Redesigning a nanobody against a Helicobacter pylori TRAM domain

Target, the TRAM domain of H. pylori tRNA-2-methylthio-N(6)-dimethylallyladenosine synthase: KLEVGKTHVVLVENRREMDNQIVGFEGRSDTGKFIEVTCKEKRNPGELVKVEIISHSKGRLIAAIKG

Starting nanobody: QVQLVETGGGLVQPGGSLRLSCTASGFTFSISILRWVRQAPGKGLEWLSGIDFVGDIATYADSVKGRFTISRDNAKNTLYLQMNSLQPDDTAVYFCAASEPPFGFRLSDLDDIDYWGQGTQVTVSS

A model of the two together, with the target as the first chain:
Amino acid sequence: KLEVGKTHVVLVENRREMDNQIVGFEGRSDTGKFIEVTCKEKRNPGELVKVEIISHSKGRLIAAIKG
Amino acid sequence: QVQLVETGGGLVQPGGSLRLSCTASGFTFSISILRWVRQAPGKGLEWLSGIDFVGDIATYADSVKGRFTISRDNAKNTLYLQMNSLQPDDTAVYFCAASEPPFGFRLSDLDDIDYWGQGTQVTVSS
């Protein structure tokens, strides 16, 4: 809850797919926080992506891409 | 705190149509995947359809493909199932179900469901 609304830069580690379609990616912030990002944009491991934390679920920080 | 409430069930004649609604609260609907699942009398759960968080990906079980249409309205936190050409074998309790990220690998899988509705009865009979 304390993280909701905060912005992080996430180093992409793995893509997330469902039925072979993009549903997001996962990675770590510059402070080491593990973040799940839900989106339709394809991002490759090694990219840096600015995100905003929108919820906390199943022990994970959940974020959306912040333009 | 989390609620999924199905409405729109009832009695319909063979060949008829019904539209089910599922109104959600208590979680972030717009990043969740959603599914419709039914349970006929004396039977196990049968996955019918699933839809991704934006509505770009929708999948259907072969038993309902072409007759049922899943859709969602993220502004209203509502999931829909349009059911056409209903037959007696469609008689069941229909449940909506939601999963928050991180997701499993297939919309047809039920093992990553976080929340279930109470269900709504659909009866197809003359």

The site lay mostly on the target's strands, with hydrophobic M18, V23, I54 and I62 among polar T38, S55 and S57 and charged R16, E36 and R60. Target loops added D19, C39, K40 and K58.

All structures and outcomes here were model predictions, not experimental results. Numbering is sequential along each chain, not by an antibody scheme. Every change was made to the binder, and each round was built on and compared with the incumbent, the best design so far.

Round 1. F103L and D112N changed CDR3, where F103 lay against target M18 and V23, and D112 grazed target M18 and K58. For predicted binding, the pair was strongly detrimental. No reliable pose emerged, though leucine may have been too small to replace the ring.

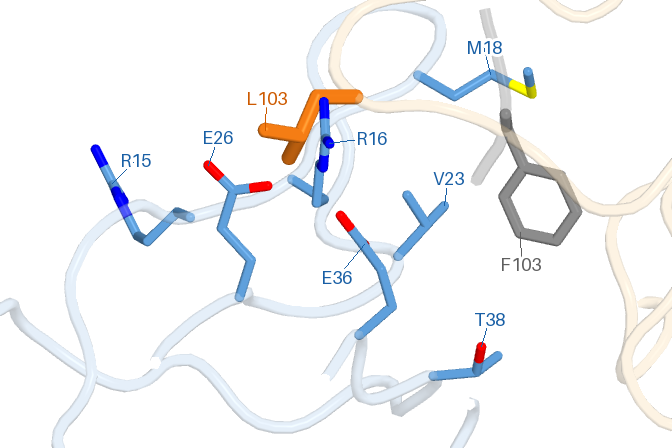
F103L near target M18, V23 and E36, with the old side chain gray, the new one orange and target residues blue. The close-ups each come from a single predicted structure, whose polar contacts are dashed; the discussion ignores those that don't recur across predictions.

Round 2. R35A in CDR1, D56S in CDR2 and D112K in CDR3 came together. R35 had no stable target contact, D56 brushed target K40, and D112 brushed target M18 and K58. The set badly underperformed the incumbent in the model and could not be placed with confidence. Removing acids near target lysines may have hurt, as might losing a structural role of R35.

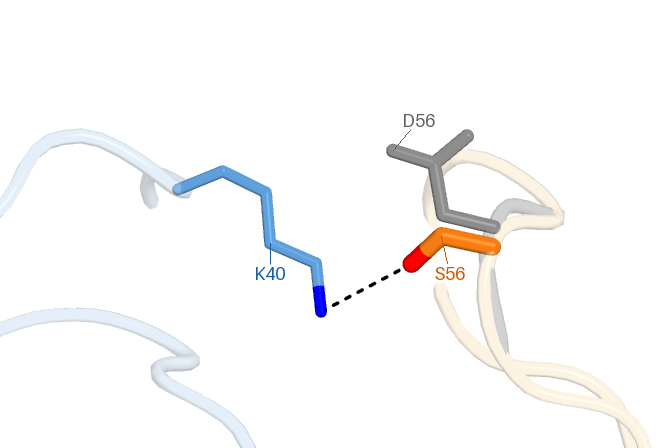
D56S beside target K40.

Round 3. V54I in CDR2 joined P102L and L107P in CDR3. V54 rested on target K40, P102 on target E36 and L107 on target M18, and the latter two made backbone hydrogen bonds to target K58 and D19, respectively. If tested, the variant would be expected to finish far behind the incumbent. Its pose was uncertain; removing one proline and adding another could have reshaped CDR3.

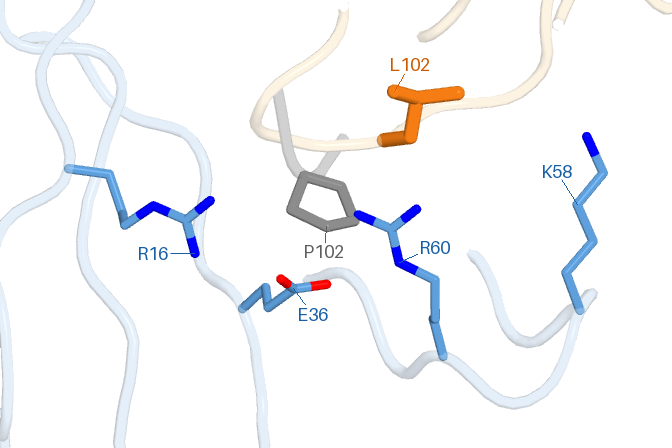
P102L among target R16, E36, K58 and R60.

Round 4. D56W, R106Y and L107V altered the light contact with target K40 and two CDR3 residues at target M18 and D19, which R106 only skimmed. Adding them was predicted to make binding much weaker. With no dependable pose, the cost of the bulky aromatics could not be separated from that of shortening L107.

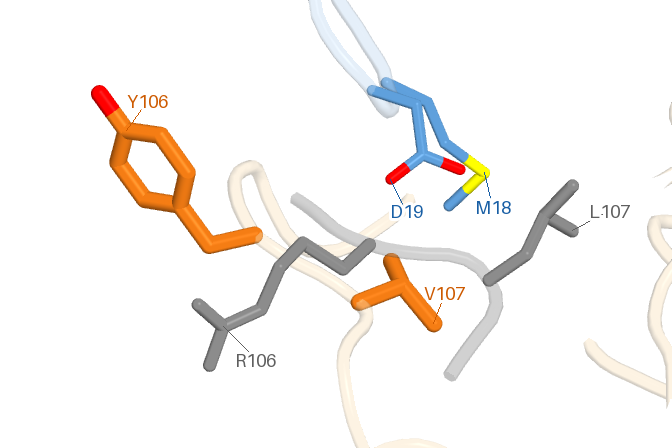
L107V and R106Y by target M18 and D19.

Round 5. I31V trimmed a CDR1 residue touching target T38, I54 and I62, while D114E lengthened the CDR3 acid paired with target K58. Conservative as they looked, the changes were very damaging to modelled binding. There was no trustworthy geometry to explain why.

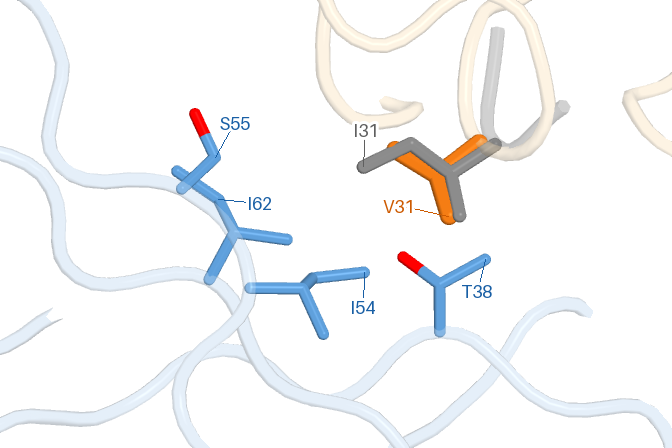
I31V with target T38, I54, S55 and I62.

Round 6. T59R replaced a CDR2 residue just reaching target D19, and L107N replaced the leucine on target M18. The pair ranked far below the incumbent, without a settled pose. Polar asparagine was plausibly a poor partner for methionine, although the arginine may also have contributed.

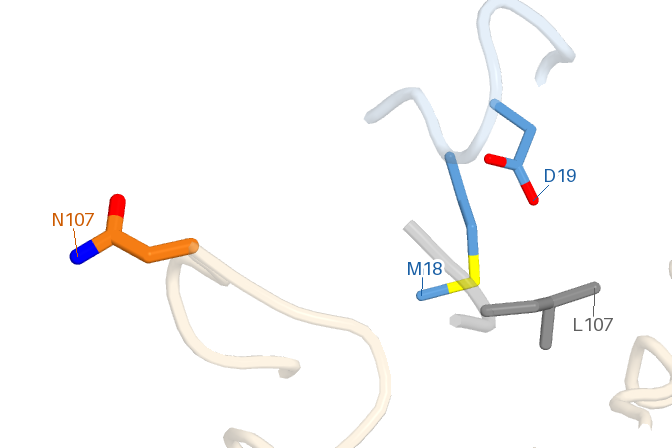
L107N beside target M18 and D19.

Round 7. I33R in CDR1 came with P101G and D112N in CDR3. I33 had contacted target M18 and P101 target I62, while D112 was peripheral. In a test, this variant should come out behind the incumbent. R33 still lay on target M18, but G101 merely grazed target R60 and N112 had no lasting contact. Binder E100 and P102 gained packing, whereas I31 lost target T38 and I54, and F53 lost target V23. A more flexible CDR3 may have let the binder shift.

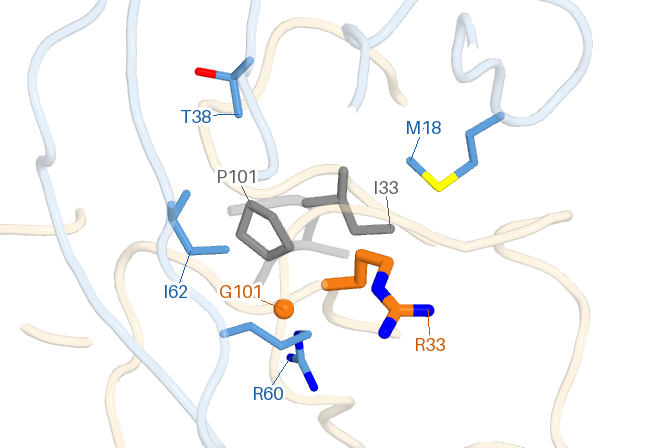
P101G and I33R with target M18, R60 and I62.

Round 8. R35D reversed a charge with no regular target partner, L107G removed the side chain on target M18, and D112E extended a peripheral acid. Together they were expected to weaken binding greatly. No clear pose resulted; lost packing and a looser CDR3 were plausible causes.

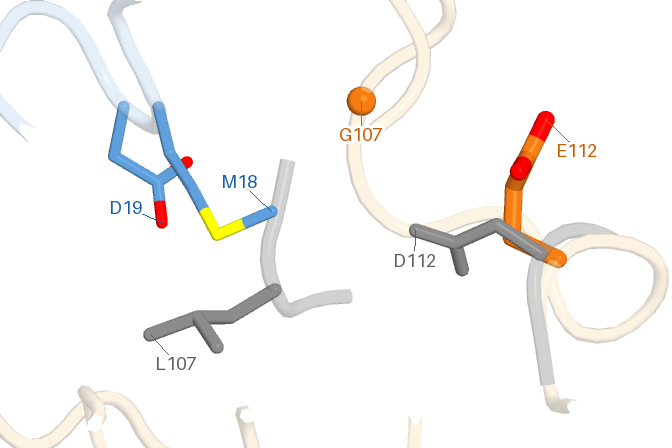
L107G and D112E with target M18 and D19.

Round 9. R35I accompanied F53L and L107F. R35 made no steady contact, F53 in CDR2 covered target V23, T38, C39 and K40, and L107 met target M18. The computed effect on binding was severely detrimental. The pose was unresolved, but the result suggested that hydrophobicity alone could not substitute for shape.

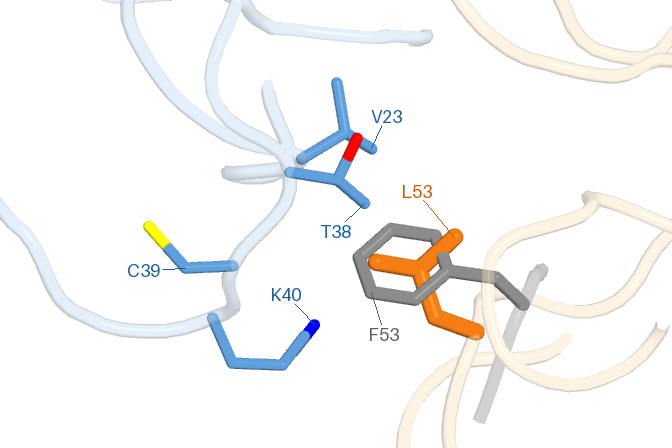
F53L with target V23, T38, C39 and K40.

Round 10. I33V shortened a residue on target M18, P102L replaced the proline at target E36 and K58, and D109N neutralized a CDR3 acid with no consistent contact. The set fell far short of the incumbent, still the starting design, and gave no convincing pose. As in round 3, the loop may have needed proline's backbone constraint.

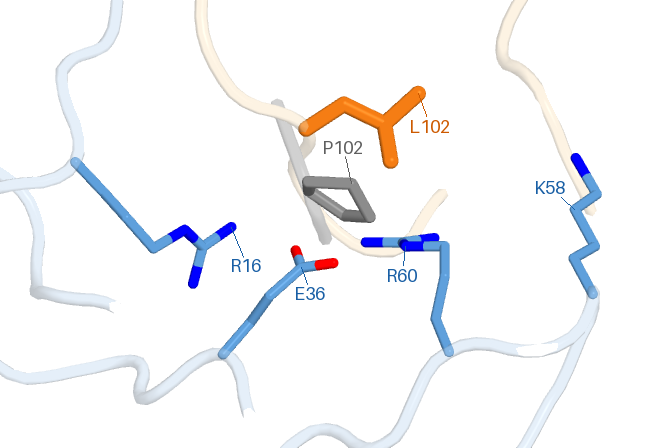
P102L near target E36, K58 and R60.

Round 11. I31V returned with F53Y and V54D. I31 had touched target T38, I54 and I62, F53 the patch around target V23 and C39, and V54 target K40. If tested, this design should finish ahead, and it became the incumbent. Y53 retained most of the ring packing and hydrogen-bonded to the backbone of target V23 and C39. Both D54 and the unchanged D56 formed salt bridges with target K40. These polar gains probably outweighed V31 losing target T38 and F103 losing target V23.

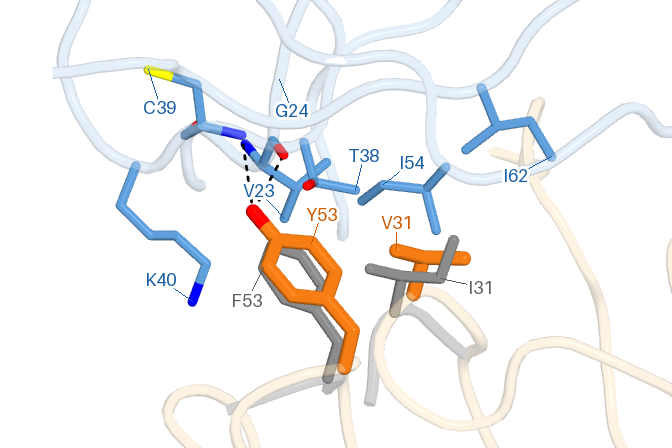
F53Y and I31V with target V23, T38, C39, I54 and I62.

Round 12. Y53F removed the hydroxyl at the target backbone, and P102L again replaced the proline at target E36 and K58. The pair was predicted to make binding much weaker. F53 kept its packing without the hydrogen bonds, and L102 scarcely reached target M18 and R60. Binder E100 lost its backbone bond to target K58, while F103 moved from target M18 to R16 and V23. Either change could have been responsible.

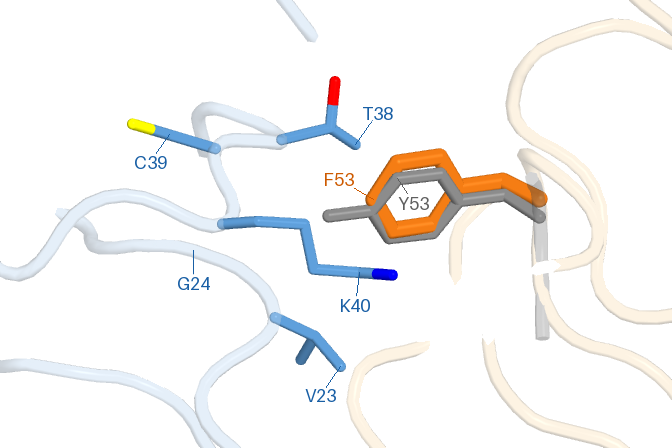
Y53F with target V23, T38, C39 and K40.

Round 13. I33G, P101R and D109N were combined. I33 had leaned on target M18 and P101 on target E36 and I62, while D109 had no stable partner. For predicted binding the set was beneficial, and all three were carried forward. R101 formed a salt bridge with target E36 and lay against target R60 despite their like charges. G33 and N109 made no steady contacts. Elsewhere, binder T28, V31 and I57 gained packing on target S55, I54 and M18, respectively, though V31 and E100 lost other contacts. The new charge pair was the likeliest benefit, but was not tried alone.

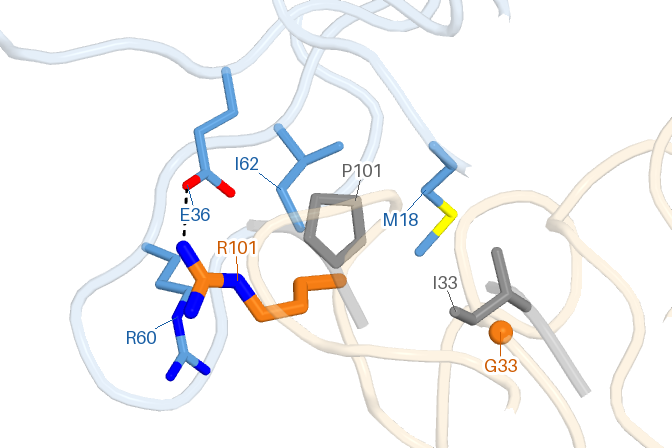
P101R and I33G with target M18, E36, R60 and I62.

Round 14. D54Y, F103V and L107M replaced an acid paired with target K40, a ring now seated on target R16, V23, G24 and E36, and the leucine on target M18. The set heavily underperformed the incumbent in the model. No credible pose remained, perhaps because both a salt bridge and broad aromatic packing were removed.

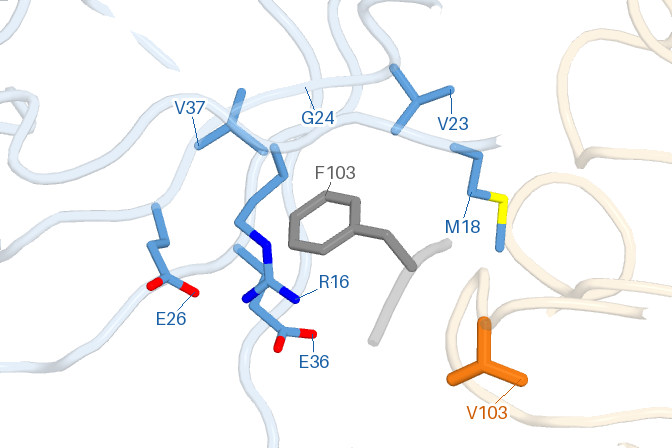
F103V among target R16, V23, G24 and E36.

Round 15. T28N and V31T in CDR1 came with D54Y. T28 had touched target S55, V31 target I54 and I62, and D54 target K40. A test would be expected to put this variant far behind the incumbent. Its placement was uncertain, but a hydroxyl facing isoleucines and the missing acid were both likely liabilities.

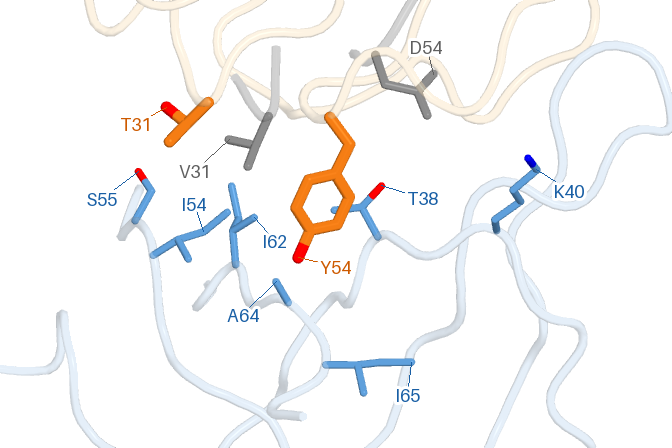
V31T and D54Y with target K40, I54 and I62.

Round 16. A58T changed a CDR2 residue without regular target contact, and D114E extended an acid that by now only rested against target K58. Adding them was predicted to tighten binding, and both were kept. T58 still had no steady partner, while E114 formed salt bridges with target K58 and R60. Binder T28 gained a hydrogen bond to target S55, and the E100 backbone one to target R60. Glutamate's reach probably helped. D114E had been in a losing pair in round 5, so its value may have depended on the surrounding sequence.

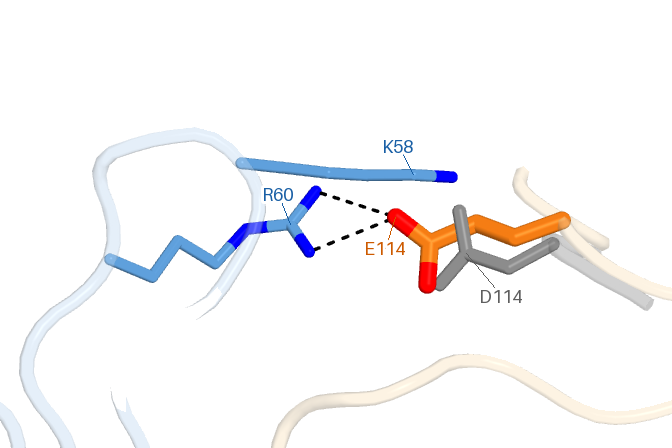
D114E beside target K58 and R60.

Round 17. E100D, G104H and Y115K all fell in CDR3. E100 had hydrogen-bonded to target S57 and R60, G104 had brushed target R16, and Y115 had lain against target K58. The set was strongly detrimental to computed binding. D100 kept only the bond to target S57, H104 met target M18 as F105 lost it, and K115 had no stable contact. Binder E114 also lost its bridge to target R60. A shorter acid and an added positive charge probably suited this basic patch poorly.

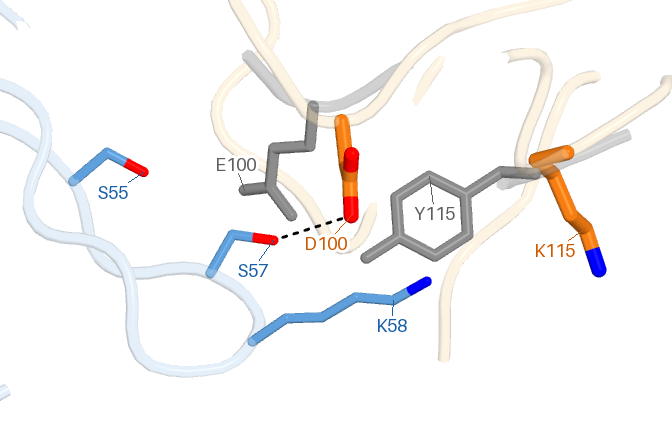
E100D and Y115K with target S55, S57 and K58.

The best design came from round 16 and carried I31V, I33G, F53Y, V54D, A58T, P101R, D109N and D114E. It ranked far above the start, with a confidently predicted interface.

Final nanobody: QVQLVETGGGLVQPGGSLRLSCTASGFTFSVSGLRWVRQAPGKGLEWLSGIDYDGDITTYADSVKGRFTISRDNAKNTLYLQMNSLQPDDTAVYFCAASERPFGFRLSNLDDIEYWGQGTQVTVSS

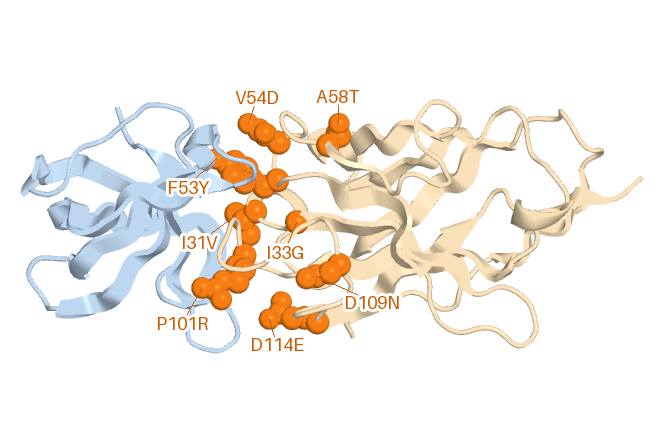
The final complex, with the target pale blue, the binder pale orange and side chains that differ from the start as orange spheres.

For this target, the predictions favored matched charges around a hydrophobic center. Binder D52, D54 and D56 gathered around target K40, E114 reached target K58 and R60, and R101 paired with target E36. Tyrosine at binder position 53 combined ring packing with hydrogen bonds to the target backbone, while T28 and E100 bonded to target S55 and S57.

For packing, they favored a small hydrophobe at binder position 31 against target I54 and I62, proline at 102 against target T38 and I62, and aromatics at 103 near target V23 and at 115 on target K58. Binder I57, F105 and L107 covered target M18.

They argued against replacing binder P102, F103 or L107, giving up the Y53 hydroxyl or D54 charge, and putting lysine near target K58. Because every change came in a group, these preferences remain inferences, and one that failed in an early design could still be worth revisiting in a later one.